Interviewer: The target is a RES family NAD+ phosphorylase from an Omnitrophica bacterium, possibly a single domain of it: MASTVETELTVFRIGAARYITDIRGTGAKLTGGRWNDKGRTVVYTSQSIALACLEVLVHYGQRALSSKFRKLSVTLPKGASLKEVRVNSLSKGWSAFPESRECREIGNAWLDLGRYCVLKVPSVVVPEEHNYLLNPDHPEFKRARFGKLKKMSFDPRLYQK

The starting minibinder is: QRARIRIEYEPAKEEIAGMEEILEILRRDRNGNDNIDELIPNLEEILAEIREELERLARMLRR

This is the structural model for those sequences.
């Protein structure tokens, strides 16, 4: 489903400073991701700091708790182009591990088309919530603003068991 | 002890190298992207903090 951002869209990354400030998406290019093949540049963000935190904890496990992670906000202006992938348009196995070919094909097609700056996708971690993929090669991405990097402090109860 | 200090020292060295690489890329690619001007000083500040910590760790290892 195609739309535009009605107000500002602010989305979040959590991770090591060098990775989350890689606004050209080269990390996703080197490894691939759920929504992109290797060789494709994408910037992965989450709708909230809380979701970004969960995504990091799932990916890194206990290593996240001892890492010097930062938070980065990315803000896209009103009118930025957006395409939404709805959960009900995906096969039942879309959230499988290892990552499904279906999701990668959808993301690759979004990048090939080049029409939308943003791909709004369901989160595997919290399917009612969304991650926002940003196409760094889209002209609208040049208007993205980046907040100040801030320290990420995990609640100490996460260190317990 | 030296083993624990070395565990912190090597990742800090890797972080510095990675951040210098990103900074070089961002400084070189300013082609019409005003948002890069906001990131560079922020990264430079963080890099300075990590370099100070690395220097502290290096002094501890020389003991």
């Amino acid at each position: 489903m195609a739309s535009t951002v009605e107000t500002e869209l602010t989305v979040f990354r959590i991770g090591a400073a060098r990775y989350i400030t890689d606004i050209r998406g080269t990390g996703a290019k080197l490894t691939g991701g759920r929504w992109n093949d290797k060789g494709r540049t994408v910037v992965y963000t989450s709708q909230s700091i809380a979701l970004a935190c969960l995504e990091v904890l799932v990916h890194y496990g206990q290593r996240a708790l001892s890492s010097k992670f930062r938070k980065l906000s990315v803000t896209l202006p009103k009118g930025a182009s957006l395409k939404e992938v709805r959960v009900n348009s995906l096969s039942k196995g879309w959230s499988a591990f290892p990552e499904s070919r279906e999701c990668r094909e959808i993301g690759n097609a979004w990048l090939d088309l080049g029409r939308y700056c943003v791909l709004k996708v369901p989160s595997v971690v919290v399917p009612e919530e969304h991650n926002y993929l940003l196409n760094p090669d889209h002209p609208e991405f040049k208007r993205a603003r980046f907040g100040k990097l801030k320290k990420m402090s995990f609640d100490p109860r996460l260190y317990q068991k | 002890q030296r083993a624990r200090i070395r565990i912190e020292y090597e990742p800090a060295k890797e972080e510095i190298a990675g951040m210098e690489e990103i900074l070089e890329i961002l400084r070189r690619d300013r082609n019409g992207n005003d948002n890069i001007d906001e990131l560079i000083p922020n990264l430079e500040e963080i890099l300075a903090e990590i370099r100070e910590e690395l220097e502290r760790l290096a002094r501890m290892l020389r003991r």

Designer: Every structure and effect here is predicted, and none rests on a binding measurement.

Interviewer: What does Leu39→Arg do in the binder's second helix?

Designer: The predicted effect is strongly negative. Leu39 rests against the target's Thr21 and Phe146, whereas the arginine variant has no reliable docked position. A long, charged side chain probably suits this largely nonpolar spot poorly.

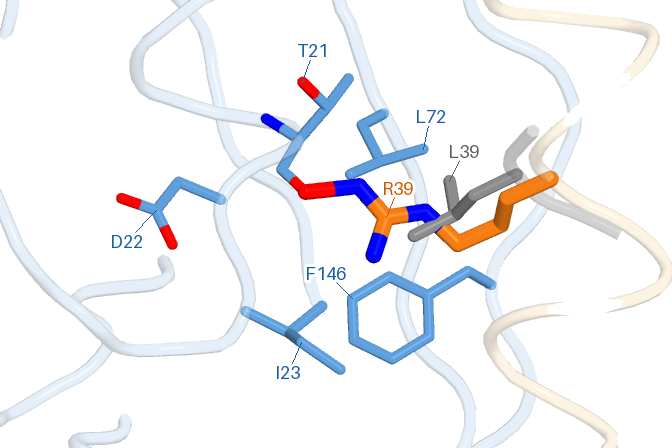
Leu39→Arg near target Thr21, Ile23 and Phe146, with the old side chain gray, the new one orange and target residues blue. Dashes in these pictures mark polar contacts in a single prediction; the description keeps to bonds found in a majority of the models.

Interviewer: And Glu15→Gln, in the first helix?

Designer: It is expected to be a much weaker binder, and cannot be placed with confidence. The replacement removes a negative charge, but Glu15 only grazes the target's Ala17 and Arg18, so its contacts don't explain the loss.

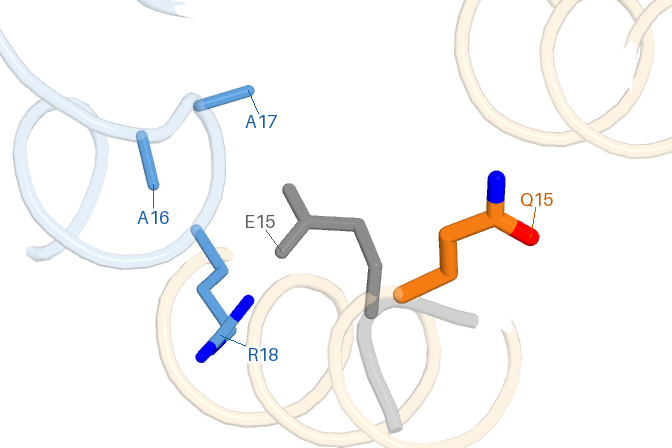
Glu15→Gln, overlaid on the parent's pose, near target Ala17 and Arg18.

Interviewer: What about Met19→Lys, Leu39→Val and Leu43→Met together?

Designer: That variant is inferior by the score, and its docking is uncertain. In the parent, Met19 lies against the target's Ala17 and Arg18, Leu39 against Thr21 and Phe146, and Leu43 against Thr21 and Leu149. Added charge or altered packing could be responsible, but no single replacement can be blamed.

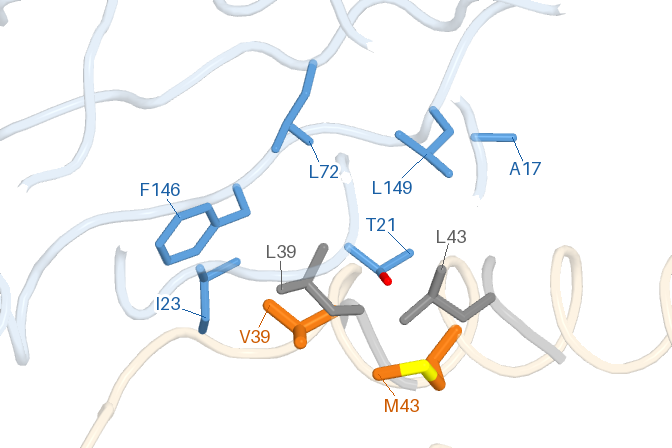
Leu39→Val and Leu43→Met near target Thr21, Phe146 and Leu149.

Interviewer: How does Ile22→Arg, in the first helix, fare?

Designer: The predicted effect is positive, and this becomes the parent. Isoleucine simply leans on the target's Arg18 and Asp22. Arginine keeps those contacts, reaches Thr21, hydrogen bonds to the Arg18 backbone and forms a salt bridge with Asp22. It seems to suit this polar patch by combining packing with a complementary charge.

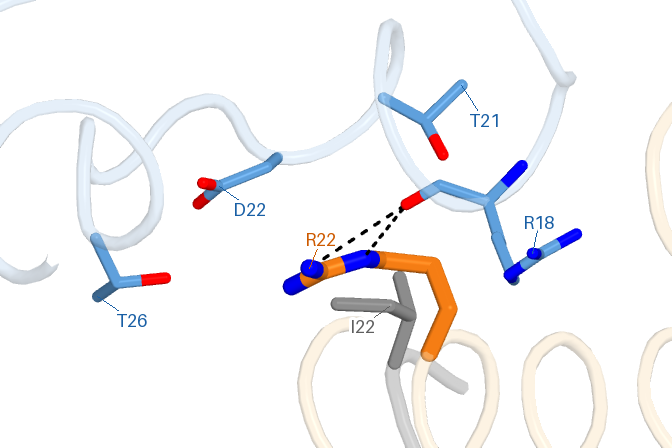
Ile22→Arg with target Arg18, Thr21 and Asp22.

Interviewer: What happens with Met19→Val, Asn33→Asp and Asn35→Pro?

Designer: A stronger binder is expected, so all three carry forward. Val19, like the methionine in this parent, hardly reaches the target. In the binder's loop, Asp33 turns a faint contact with the target's Lys142 into a salt bridge. Early in the second helix, Pro35 gives up asparagine's hydrogen bond to the Ala144 backbone but nestles against the target's Phe141, Lys142, Ala144 and Phe146.

The pose also shifts, bringing the binder's Pro11 and Glu15 against the target's Lys68 and pairing Glu15 with Arg70. The credit belongs to the set.

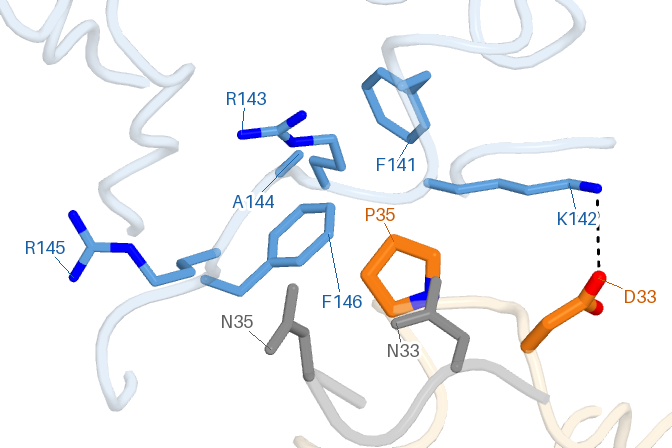
Asn35→Pro and Asn33→Asp with target Phe141, Lys142, Ala144 and Phe146.

Interviewer: And Asn42→Arg, Ile46→Val and Arg56→Glu, all in the second helix?

Designer: By the score, this is inferior to the parent. Asn42 hydrogen bonds to the backbone of the target's Leu149, while arginine bonds to that of Phe146 and Gly147. Val46 retains isoleucine's contacts with the target's Arg70 and Leu149, and position 56 has no lasting contact either way. The binder's Pro35 and Ile36 lose some packing, which may contribute.

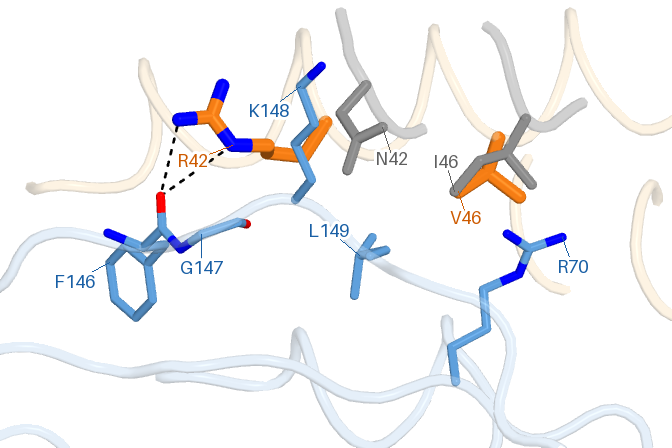
Asn42→Arg and Ile46→Val near target Arg70 and the Phe146 to Leu149 loop.

Interviewer: What does Asn42→Arg do alone?

Designer: Its predicted effect is sharply negative, with no dependable pose. Compact asparagine fits beside the target's Lys148 while bonding to the backbone, and arginine may be too long or too positive there. Why it does less harm in the previous combination is unclear.

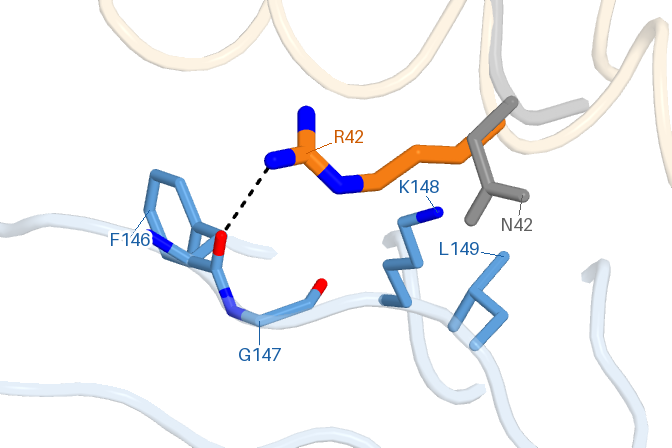
Asn42→Arg beside target Phe146, Gly147, Lys148 and Leu149.

Interviewer: What about Glu38→Gln, one turn back along that helix?

Designer: The predicted effect is about neutral, so the parent stays. Glutamate has no steady partner, whereas glutamine's amide can donate hydrogen bonds and reaches the backbone of the target's Ala144 and Phe146. Losses elsewhere may offset this, including salt bridges from the binder's Arg22 and Asp34 to the target's Asp22 and Arg24, respectively.

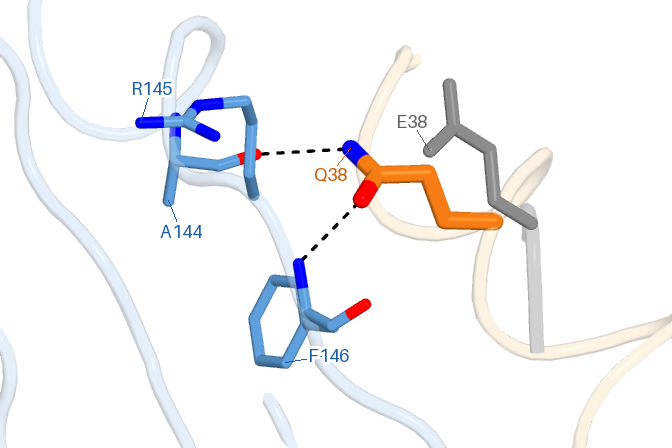
Glu38→Gln with target Ala144, Arg145 and Phe146.

Interviewer: And Leu26→Tyr, in the first helix?

Designer: It is level with the parent by the score and isn't kept. Leu26 has no persistent contact in this parent. Tyrosine touches the target's Thr21 and hydrogen bonds to the backbone of Thr21 and Ile23, but the binder's Arg22 loses its salt bridge. The gains and losses appear to cancel.

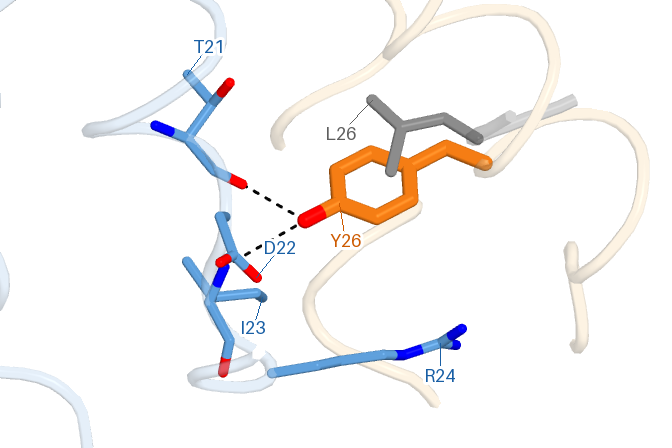
Leu26→Tyr near target Thr21 and Ile23.

Interviewer: How do Pro11→Asp, Ala12→Gln and Arg22→Ser fare together?

Designer: They are expected to give a weaker binder. Asp11 loses proline's contact with the target's Lys68, which position 12 still only brushes. Ser22 hydrogen bonds to the backbone of the target's Ala17 and Arg18, but lacks arginine's packing and its salt bridge to Asp22. Either loss could matter.

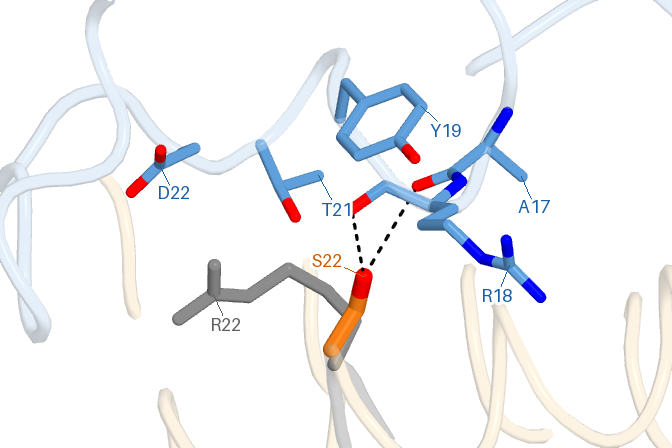
Arg22→Ser near target Ala17, Arg18 and Asp22.

Interviewer: What about Val19→Leu, Arg22→Trp and Asp33→Glu?

Designer: The variant is far inferior by the score. Leu19 makes fuller contact with the target's Ala17. Trp22 covers the same target residues as arginine and hydrogen bonds to Thr21, but cannot form a salt bridge with Asp22. Glu33 keeps its charge yet loses the pairing with the target's Lys142. The added packing apparently fails to replace those charge pairs.

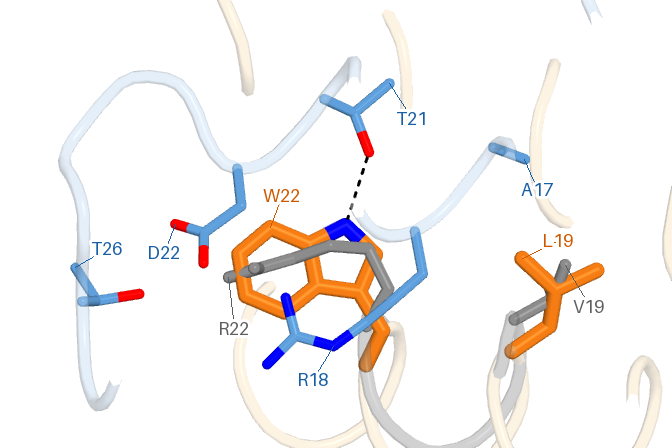
Arg22→Trp and Val19→Leu with target Ala17, Arg18, Thr21 and Asp22.

Interviewer: And Arg22→Trp by itself?

Designer: A much weaker binder is expected, and no convincing pose emerges. This replacement is thus enough for a large loss. The target's Asp22 and nearby backbone probably suit a flexible, positive side chain better than a rigid aromatic one.

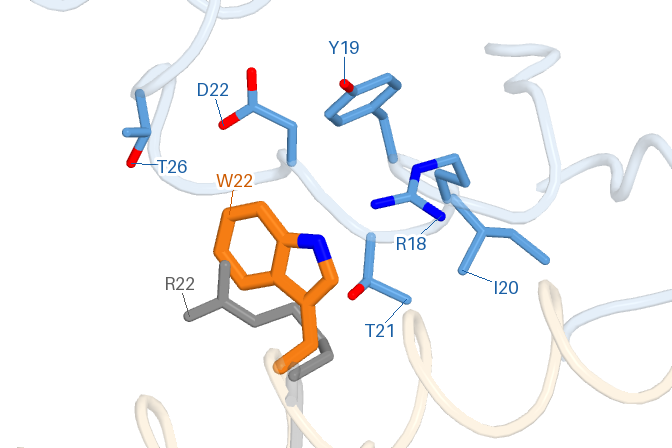
Arg22→Trp near target Arg18, Thr21 and Asp22.

Interviewer: What comes of Pro11→Gln, Ile36→Lys and Ile50→Leu?

Designer: The predicted effect is negative. In the second helix, Ile36 sits against the target's Thr21, Ile23 and Phe146. Lysine keeps some packing but brings a positive charge near the target's Arg24, where repulsion is plausible. Gln11 leaves the target's Lys68, and position 50 remains marginal. The pose moves as well, and the binder's Glu15 loses its salt bridge to Arg70, so there are several possible causes.

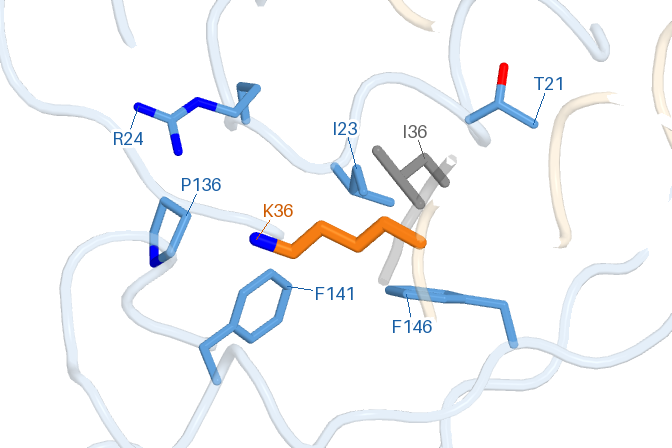
Ile36→Lys near target Ile23, Arg24, Phe141 and Phe146.

Interviewer: What does Pro35→Leu do?

Designer: It is expected to make a weaker binder. Leucine keeps contact with the target's Phe141, Ala144 and Phe146 and trades Lys142 for Ile23. However, the binder's Ile36 comes away from Thr21 and Phe146, and its Asp34 loses the salt bridge to Arg24. Leucine's shape may unsettle its neighbors, though the contacts don't establish that.

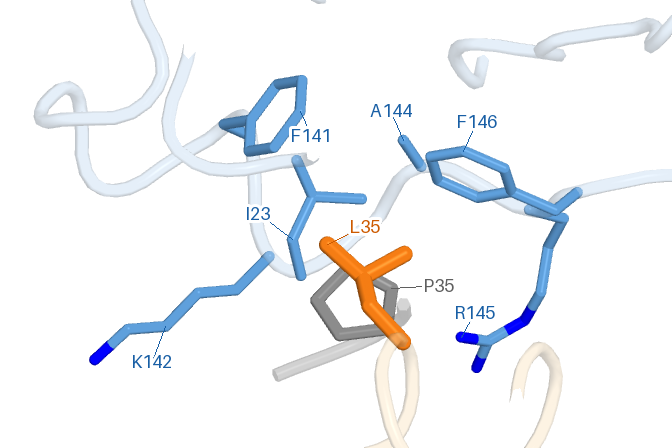
Pro35→Leu with target Ile23, Phe141, Ala144 and Phe146.

Interviewer: And Asn42→Tyr?

Designer: Tyrosine is inferior by the score. It lies along the target's Gly147, Lys148 and Leu149, and the backbone hydrogen bond moves from Leu149 to Phe146. The binder's Pro11, Pro35 and Ile36 each lose a contact. Taken with arginine, this suggests that large side chains fit position 42 less well than asparagine.

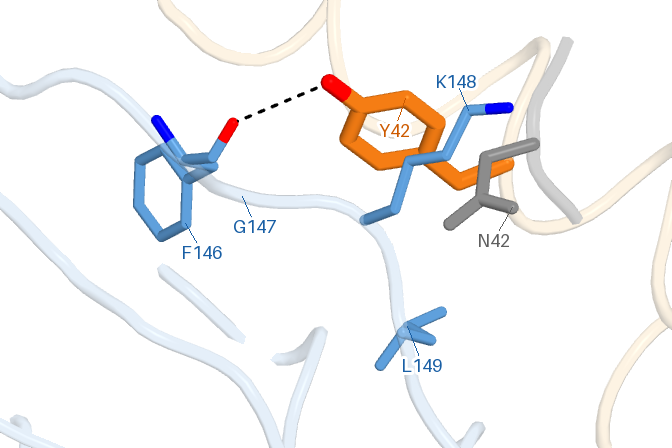
Asn42→Tyr along target Phe146 to Leu149.

Interviewer: What about Arg22→Glu, Asp34→Glu and Ile36→His?

Designer: Together they have a large negative predicted effect. Glu22 abandons the target's Arg18, Thr21 and Asp22 and pairs with Arg24, which Glu34 no longer holds as aspartate does. Of isoleucine's partners on the target, His36 keeps only Ile23. Reversing the charge near the target's Asp22 and thinning the nonpolar packing could both be costly.

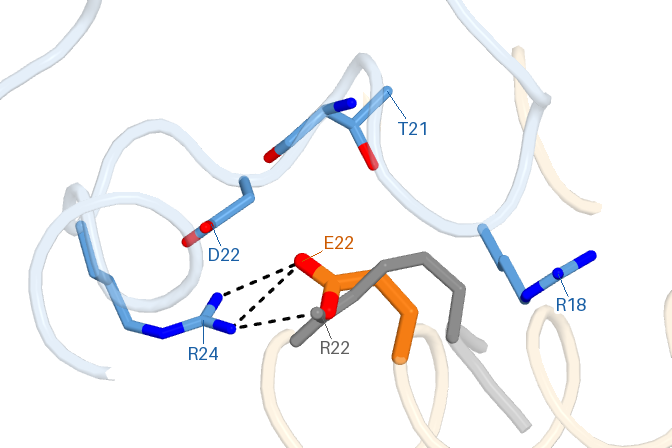
Arg22→Glu near target Asp22 and Arg24.

Interviewer: How do Ala12→Thr, Pro35→Ile and Glu38→Gln fare?

Designer: This variant is superior by the score and becomes the parent. Thr12, like alanine, only skims the target's Lys68. Ile35 keeps proline's contacts with Phe141 and Phe146 and exchanges Lys142 and Ala144 for Ile23, giving it a nonpolar set of target partners. Unlike glutamate, Gln38 hydrogen bonds to the backbone of the target's Ala144 and Phe146 and rests against Arg145.

Elsewhere, the binder's Glu8 pairs with Lys68, Asp33 takes over Arg24 from Asp34, and Ile36 loses packing. Glu38→Gln alone is neutral and leucine at 35 is unfavorable, so the gain may depend on isoleucine's shape or on the combination.

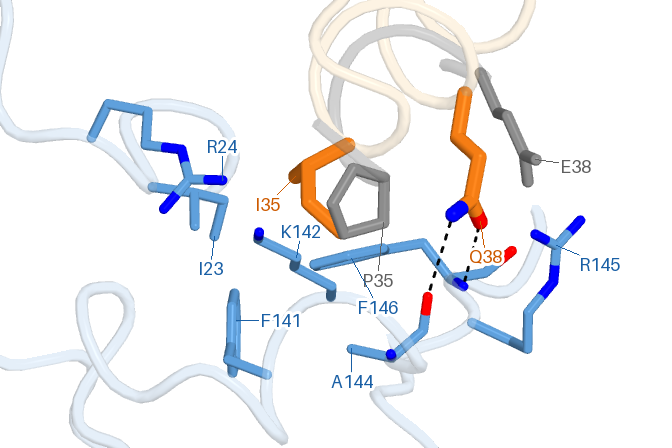
Pro35→Ile and Glu38→Gln with target Ile23, Phe141, Ala144, Arg145 and Phe146.

Interviewer: And Gln38→Tyr?

Designer: It is expected to be a far weaker binder, with no trustworthy placement on the target. Glutamine's slender amide bonds to the backbone of the target's Ala144 and Phe146, and a bulky ring probably cannot reproduce that fit. The parent keeps glutamine.

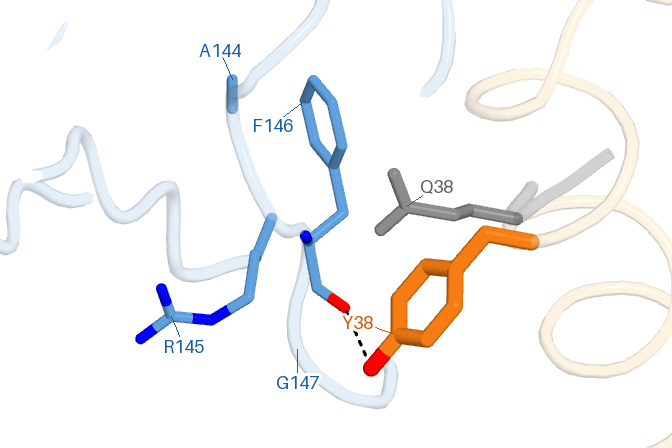
Gln38→Tyr beside target Ala144, Arg145 and Phe146.

Interviewer: Which design is best overall?

Designer: The one carrying Ala12→Thr, Met19→Val, Ile22→Arg, Asn33→Asp, Asn35→Ile and Glu38→Gln. It is far superior to the start by the score, and its interface is predicted with confidence. Its sequence is: QRARIRIEYEPTKEEIAGVEERLEILRRDRNGDDIIDQLIPNLEEILAEIREELERLARMLRR

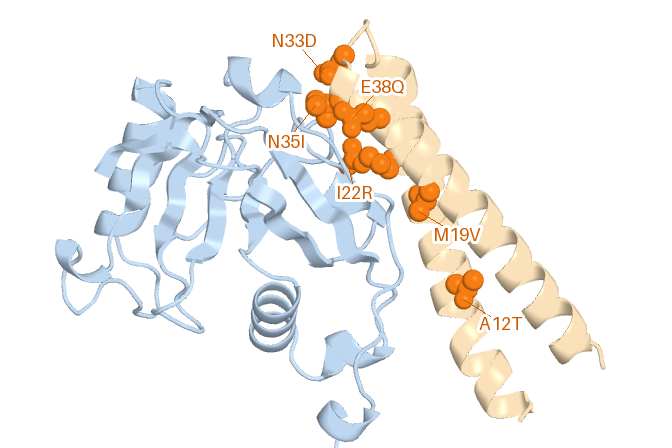
The final complex, with the target pale blue, the binder pale orange and side chains that differ from the start as orange spheres.

Interviewer: What does this target want from a binder?

Designer: The predictions favor a nonpolar center, with the binder's Ile35, Leu39, Leu43 and Ile46 covering the target's Thr21, Ile23, Phe141, Phe146 and Leu149. Beside it, they favor amides at binder positions 38 and 42, hydrogen bonding to the exposed backbone of the target loop from Ala144 to Leu149.

Around the edge, they favor matched charges. The binder's Arg22, the only replacement to give a gain by itself, pairs with the target's Asp22. The other salt bridges use binder acids: Glu8 with Lys68, Glu15 with Arg70, Glu21 with Arg18, Asp33 with Arg24, Asp34 with Arg145 and Glu45 with Lys148. Most of these aren't tested individually.

The predictions disfavor arginine at binder position 39, tryptophan at 22, tyrosine at 38, large side chains at 42 and leucine at 35. Removing the charge at 15 is also unfavorable in the starting design. A new contact is worth judging by what happens to the rest of the interface, since gains at one position often come with losses at another.